# Designing an antibody Fv against transcription-repair coupling factor

The target is transcription-repair coupling factor from Verrucomicrobiota, possibly a single domain: MLVHTVYFYLKPEISESEKAQFVKQVKTLEKIETVRSFYVGTPAATPDRPVIRKDYSVALTVVLDDLEGHDIYQVHQIHKDFIANNNHLWAEVVIYDAN

The starting heavy chain (HC) and light chain (LC), each numbered sequentially, are: VH: EVQLQESGPSLVKPSQTLSLTCSVTGDAISVYRWSWIRKFPGNKLEYMGYINVGGSTDYHPSLKSRISITRDTSKNQYYLQLNSVTTEDTATYYCASTRLEVWGAGTTVTVSS VL: DIVLTQSPATLSVTPGDSVSLSCRASQSVSIFLHWYQQKSHESPRLLIKYATKSVSGIPSRFSGSGSGTDFTLSINSVETEDFGMYFCQQSNYYPATFGGGTKLEIK

Computed backbone of the complex, before any changes:
Amino acid sequence: MLVHTVYFYLKPEISESEKAQFVKQVKTLEKIETVRSFYVGTPAATPDRPVIRKDYSVALTVVLDDLEGHDIYQVHQIHKDFIANNNHLWAEVVIYDAN
Amino acid sequence: EVQLQESGPSLVKPSQTLSLTCSVTGDAISVYRWSWIRKFPGNKLEYMGYINVGGSTDYHPSLKSRISITRDTSKNQYYLQLNSVTTEDTATYYCASTRLEVWGAGTTVTVSS
Amino acid sequence: DIVLTQSPATLSVTPGDSVSLSCRASQSVSIFLHWYQQKSHESPRLLIKYATKSVSGIPSRFSGSGSGTDFTLSINSVETEDFGMYFCQQSNYYPATFGGGTKLEIK
Repeated sequence: MLVHTVYFYLKPEISESEKAQFVKQVKTLEKIETVRSFYVGTPAATPDRPVIRKDYSVALTVVLDDLEGHDIYQVHQIHKDFIANNNHLWAEVVIYDAN
Repeated sequence: EVQLQESGPSLVKPSQTLSLTCSVTGDAISVYRWSWIRKFPGNKLEYMGYINVGGSTDYHPSLKSRISITRDTSKNQYYLQLNSVTTEDTATYYCASTRLEVWGAGTTVTVSS
Repeated sequence: DIVLTQSPATLSVTPGDSVSLSCRASQSVSIFLHWYQQKSHESPRLLIKYATKSVSGIPSRFSGSGSGTDFTLSINSVETEDFGMYFCQQSNYYPATFGGGTKLEIK
């Protein structure tokens, strides 16, 4: 089992409605066959603390079958379409993969 | 090893609801994605949809107005419900594991008056 | 939906022959093409995954090749237990779609 966590930093000129549409696009990634569970959200209103990062726009957590499942996820057409249609929206992407 | 077995009625009348059970042994259903597929007379296969670990579902676009996939993790079973059936829903129904690697033997459902 | 066209529809052979079954996709499915065998009154059995990858417990006489739109399942030296239906399935696009099948029968 592999946990794939992604933090999207959208460009500052992206509106709230464009961000909402981006979240809908992120949700399409759940259809990829190696996805076990899937969560997308925005920074929660937890109290500010130095160790809490709230500067990202959208967070994605994907639980995948294994390393092979991750490689399949990366080359899948849904993933390619997501990147091609949306990569102009973000300034930075930070990824943490754990197993 | 994982084994799947479908169960339910073999005959359903038009306009009624088709309800099927998939019983799973050899692994817990709570940790994987599970699917339903059907095979029509004439050997045409159709992927119907899945249920994920968190309980989220997705369905074939042509079915999403009348299909439901649910589960009971305590019984290690997941279910298909297809509403408002017609004779065109006559098929052999299969449950299948993640990535369609392991299939049940299938159960044939006839929709007829 | 992605259409998978299998040919021939029926293939009549003698045990010991080597055969190739074709699956052609209406648009590229990359490596996301899988092969199944189904005998009468049995569950479908996965033979080859991701175009070329072997499956544990499947005899080595089964192999797959191709990528993109054109895929082949090869059976070297057909055995009597190999007769039945063979179908391909793509998973590059949602929903998954299946070919119409090739019946492998004794000549």

All structures and binding outcomes here are predicted by a model rather than measured.

## HC R33Q + LC F32E

Does this design bind more tightly than the starting one?

No, it is predicted to bind far less tightly. HC R33 had hydrogen-bonded to the backbone of target E30 and I32, while LC F32 lay against target I72, V75 and H76. No reliable pose emerges after the swaps. Shortening the arginine and putting a charge beside nonpolar residues could both hurt.

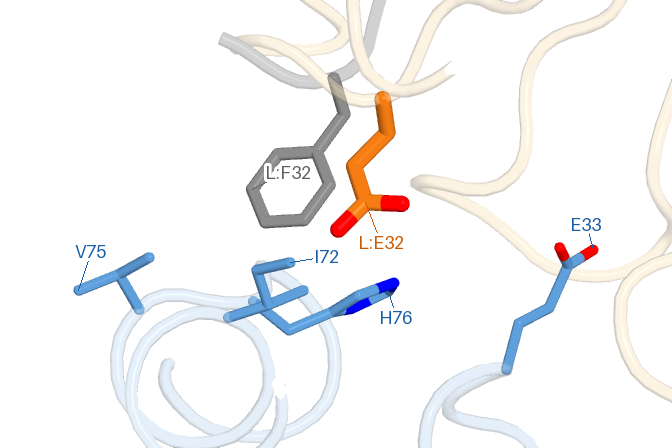
LC F32E near target I72, V75 and H76, with the old side chain gray, the new one orange and target residues blue. Each close-up shows one of several predicted models, with close polar atoms joined by dashes; the text goes by what most predictions agree on, which may be fewer bonds.

## HC I29E + HC R99K

Is this pair a gain or a loss for binding?

A large predicted gain, making it the current lead. HC E29 only grazes target R36, where isoleucine had no steady contact. HC K99 keeps arginine's salt bridge to target D65 and its packing on E33, but lets go of T34.

Although HC V53 and LC Y94 lose packing, HC Y32 now reaches target T34 and V35 and hydrogen-bonds to D65. The smaller lysine may make room for it, but neither swap is tested alone.

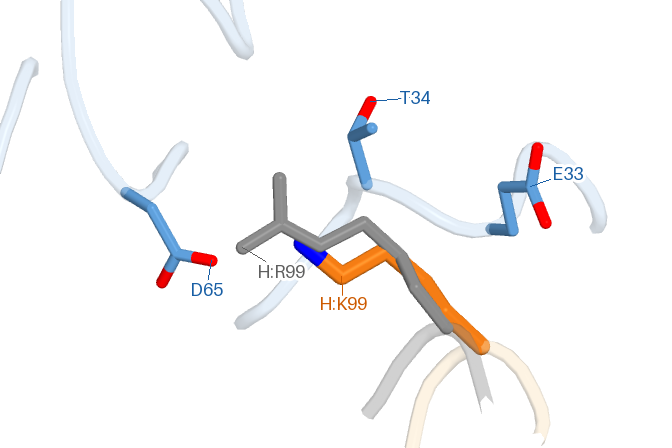
HC R99K near target E33, T34 and D65.

## HC Y32L + LC Y93W

Do these swaps strengthen, weaken or preserve binding?

They weaken it greatly, by this estimate. HC Y32 had covered target T34, V35, R36 and D65, whereas leucine touches only R36 and has no hydroxyl to offer D65. LC W93 rests on target Q77 as tyrosine did, so the HC swap is the likelier cause.

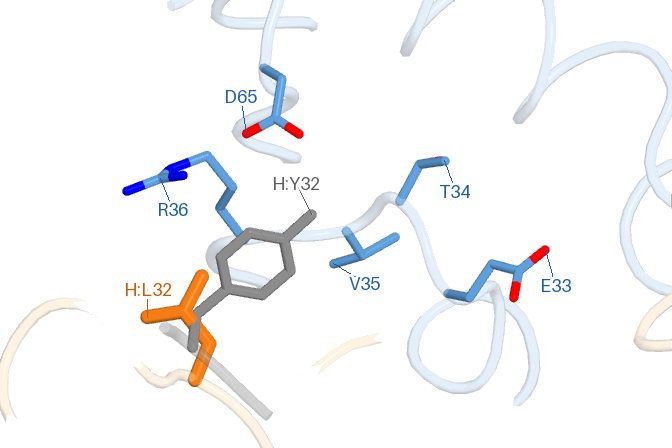
HC Y32L near target T34, V35, R36 and D65.

## HC Y32D + HC Y50D

What happens to complex formation with this pair?

It is predicted to be disfavoured. HC D32 forms a salt bridge with target R36 but gives up tyrosine's other contacts. HC D50 loses a faint touch on target E30 and K31, and HC R33 loses a hydrogen bond to the target K31 backbone. The new charge pair apparently cannot cover these losses.

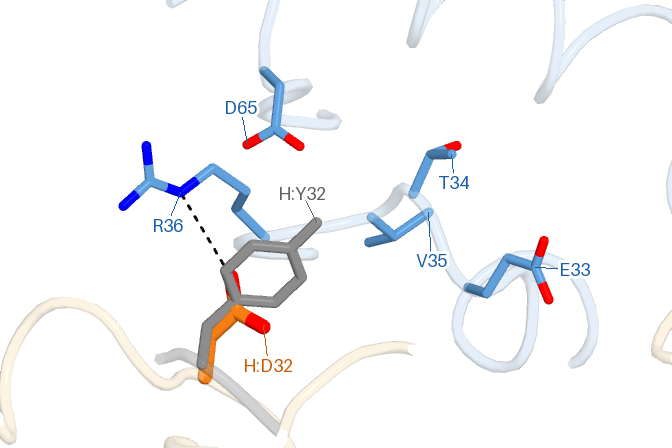
HC Y32D near target T34, V35, R36 and D65.

## HC K99G + HC E101K

Is binding better after these swaps, or not?

Not better; it is predicted to be about unchanged, and the current lead stays. Glycine drops lysine's packing on target E33 and its salt bridge to D65. HC position 101 has no steady contact either way, while HC E29 gains a backbone hydrogen bond to target R36. The salt bridge may be dispensable, or its loss may be offset.

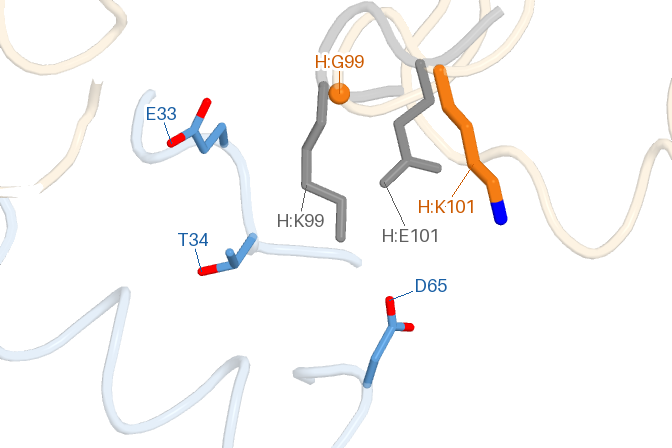
HC K99G + HC E101K, shown with target E33, T34 and D65.

## HC Y32G + LC V55A

Would this design cost the binder some of its binding?

Yes, the predicted loss is large. Glycine barely reaches target R36, and LC position 55 makes no steady contact before or after. HC E29, S30 and R33 gain hydrogen bonds involving backbone at target V35 and R36, but these seem a poor substitute for the tyrosine.

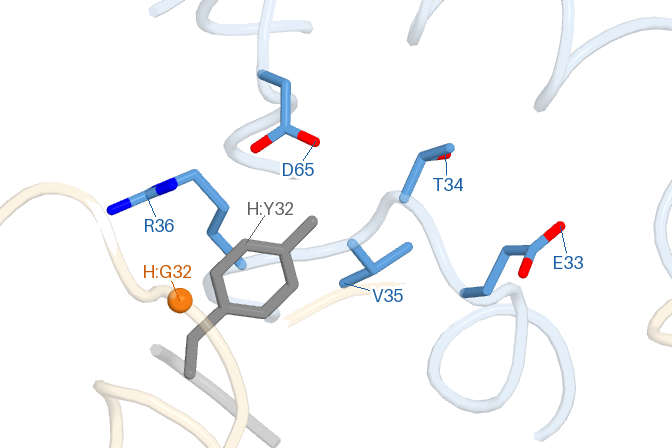
HC Y32G near target T34, V35, R36 and D65.

## HC V53L + LC F32I

Does this design bind more tightly than the current lead?

Yes, more tightly in the model, and it becomes the current lead. HC L53 brushes target R36 and S37, where valine brushed only R36. LC I32 keeps phenylalanine's contact with target H76 but leaves I72 and V75.

Elsewhere, LC K49 gains a salt bridge to target E68 and HC R33 a hydrogen bond to the target I32 backbone, while LC Y50 stops packing on target E33. The Fv may settle into a better position, though neither swap can be credited alone.

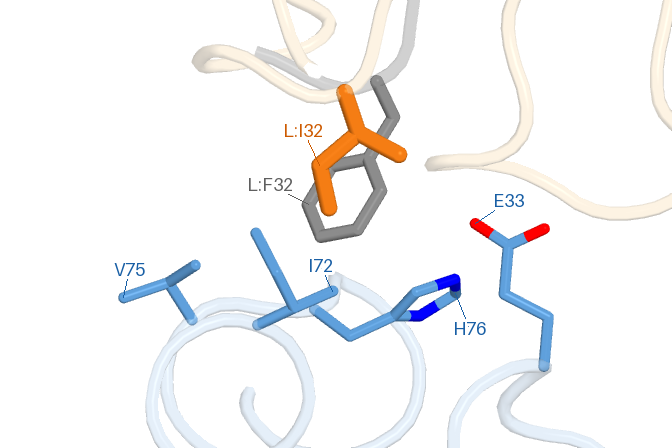
LC F32I near target I72, V75 and H76.

## HC Y32G + LC I32F

Does this pair look like a gain or a loss?

Seemingly a large loss, as predicted by the model. LC F32 regains target I72 and V75 and LC Y50 packs on target E33 again, but the LC K49 salt bridge disappears. HC G32 once more forfeits the tyrosine's contacts. Since an earlier lead carried LC F32, the glycine is the stronger suspect.

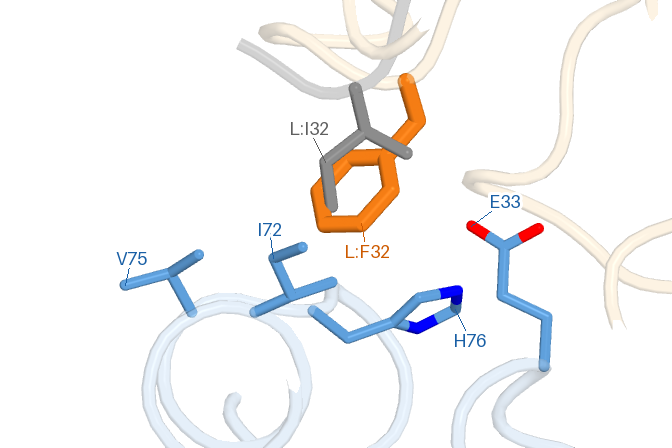
LC I32F near target I72, V75 and H76.

## HC T98I + LC N92R

What is the best estimate for binding after these swaps?

It is predicted to weaken sharply, with no dependable pose. HC T98 had only skimmed target E33, while LC N92 lay against target Q77 and hydrogen-bonded to its backbone. Both replacements are larger and might crowd the interface, but the cause is unresolved.

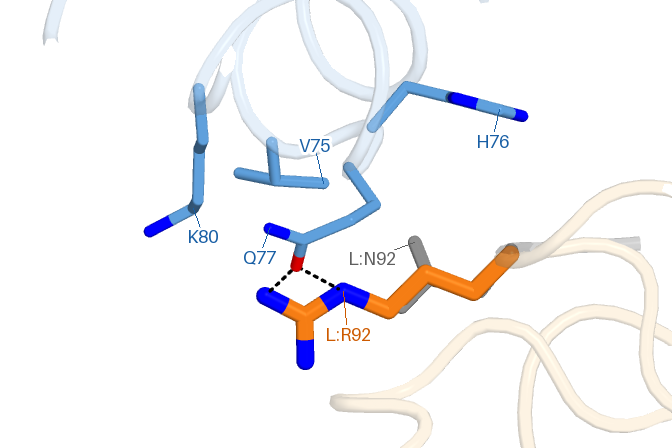
LC N92R near target H76, Q77 and K80.

## LC Y50M

How does this swap affect complex formation?

Complex formation is predicted to be disfavoured. Methionine still packs against target I72 but loses tyrosine's hydrogen bond to target E33. With nothing else swapped, this suggests that a nonpolar side chain does only part of the job here.

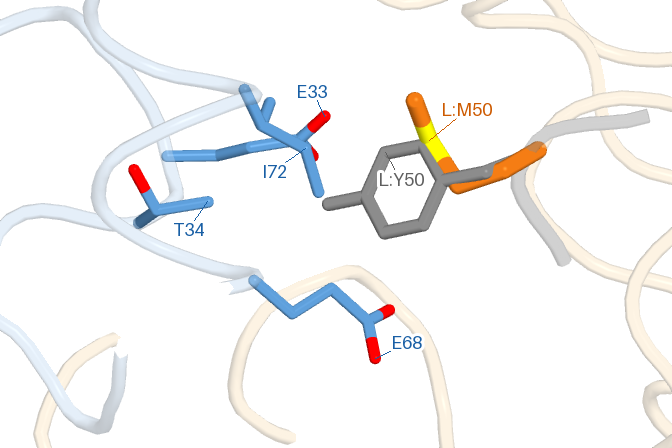
LC Y50M near target E33 and I72.

## HC K99I + LC Y93L

Is binding better with this pair?

No, it is predicted to be worse. HC I99 still touches target E33 but cannot form a salt bridge with D65. LC L93 keeps the contact with target Q77. The design with HC G99 lost the same bridge without an overall penalty, so the contacts alone do not explain this drop.

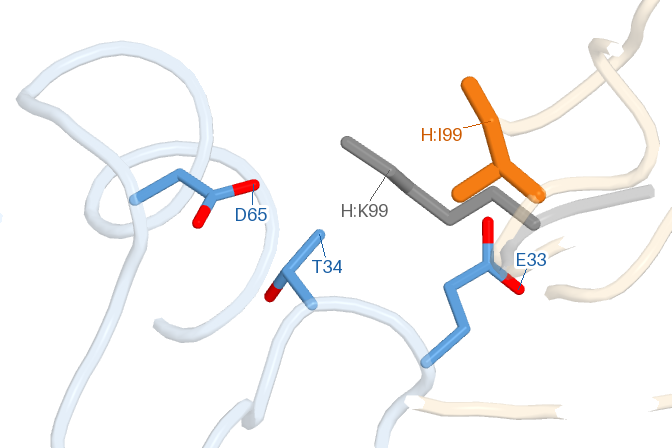
HC K99I near target E33 and D65.

## HC T98Y

True or false: would this swap cost some binding?

True, and the predicted loss is large. Where threonine hardly met target E33, tyrosine packs on target T34 and D65 and hydrogen-bonds to the T34 backbone and to D65. LC Y50 also regains packing on target E33. However, HC Y32 loses its hold on target V35 and D65. The new ring seems to compete with a more valuable one.

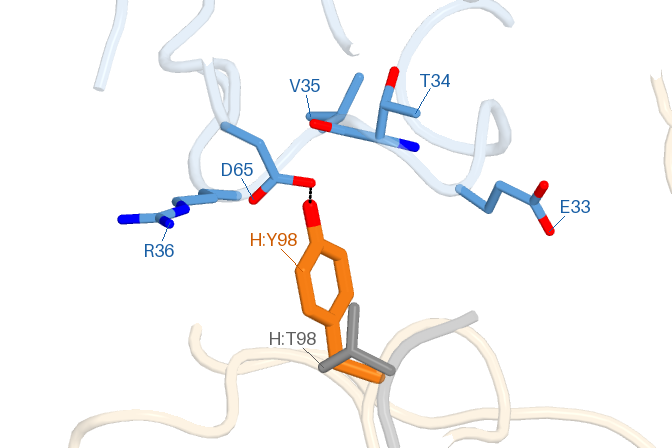
HC T98Y near target E33, T34 and D65.

## HC Y32D + HC R33V

Does this design bind more tightly than the current lead?

No, its predicted binding is far weaker. HC D32 gives up tyrosine's contacts and this time merely grazes target R36. HC V33 loses arginine's hydrogen bonds to the backbone of target E30, K31 and I32. LC K53 takes over from LC K49 at target E68, which apparently does little to replace these neighbouring anchors.

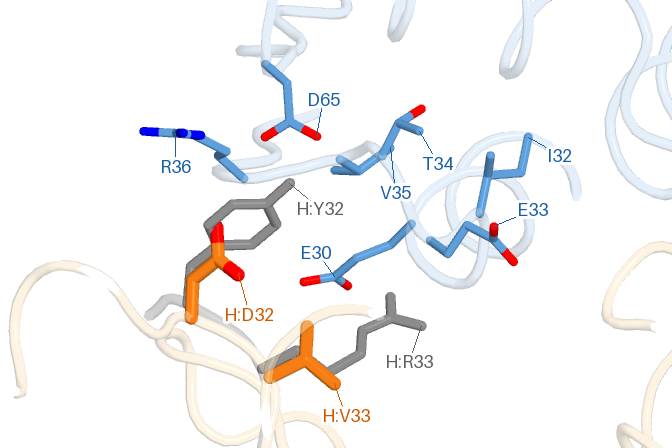
HC Y32D + HC R33V near target E30, I32, T34, R36 and D65.

## HC R33A

Is this swap a gain or a loss?

A loss, by prediction. Alanine makes no steady contact, and renewed packing of LC Y50 on target E33 does not make up for it. Arginine's length and hydrogen-bond donors probably suit the backbone carbonyls of target E30, K31 and I32, where the target's helix gives way to a loop.

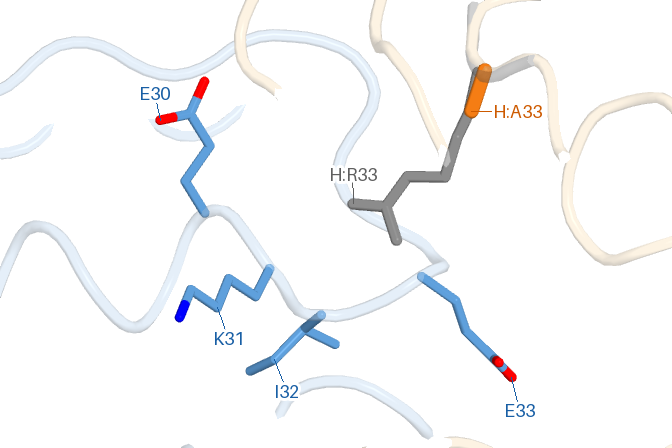
HC R33A near target E30, K31 and I32.

## LC Y94L

Does this swap strengthen, weaken or preserve binding?

It strengthens binding, by this estimate, and gives the new lead. Tyrosine had no steady contact in the previous lead, whereas leucine nestles against target K31 and I78. Its compact, branched shape plausibly fits between that isoleucine and the lysine's hydrocarbon stem.

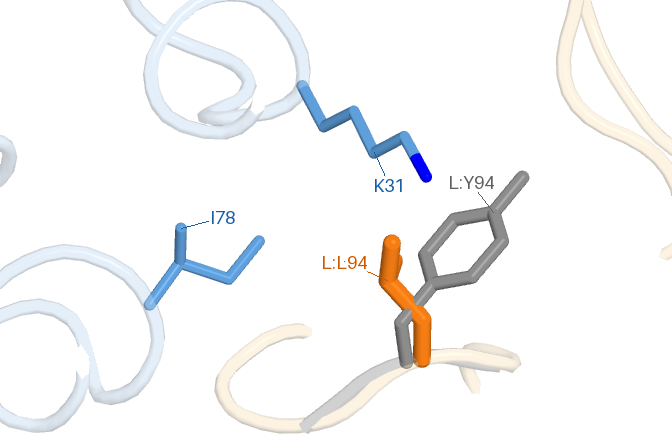
LC Y94L near target K31 and I78.

## What does this target want from a binder?

The best design carries HC I29E + HC V53L + HC R99K + LC F32I + LC Y94L. It has a confidently modelled interface and is predicted to bind far better than the start.

Its sequence is: VH: EVQLQESGPSLVKPSQTLSLTCSVTGDAESVYRWSWIRKFPGNKLEYMGYINLGGSTDYHPSLKSRISITRDTSKNQYYLQLNSVTTEDTATYYCASTKLEVWGAGTTVTVSS VL: DIVLTQSPATLSVTPGDSVSLSCRASQSVSIILHWYQQKSHESPRLLIKYATKSVSGIPSRFSGSGSGTDFTLSINSVETEDFGMYFCQQSNYLPATFGGGTKLEIK

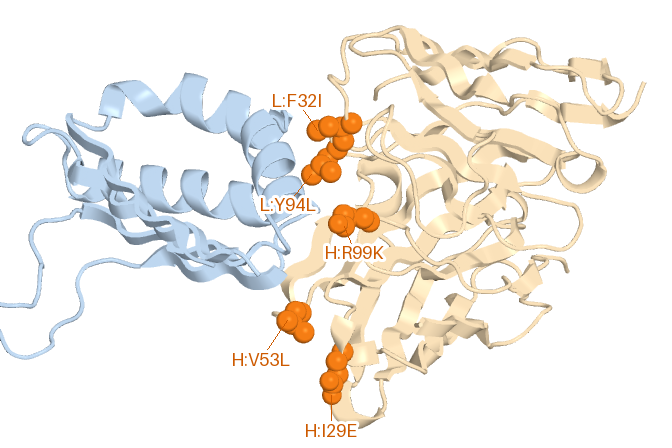
The final complex, with the target pale blue, the binder pale orange and side chains that differ from the start as orange spheres.

The predictions favor arginine at HC 33 to bond with the backbone of target E30 to I32, tyrosine at LC 50 to bond with target E33, and leucine at LC 94 to pack on target K31 and I78. They also favor tyrosine at HC 32, spanning target T34 to R36 and bonding to D65. Every design that replaces it fares worse, though each includes a second swap.

The support for lysine at HC 99 and isoleucine at LC 32 is less direct, since both arrive in pairs. Around these positions, HC N52 and S56 hydrogen-bond to target E30, HC D58 and LC K49 pair with target K31 and E68, and LC S91 to Y93 hold target H76 and Q77.

The predictions argue against stripping the polar groups from HC R33 or LC Y50, and against bulk at HC 98. New contacts seem of little use when they come at the expense of HC Y32.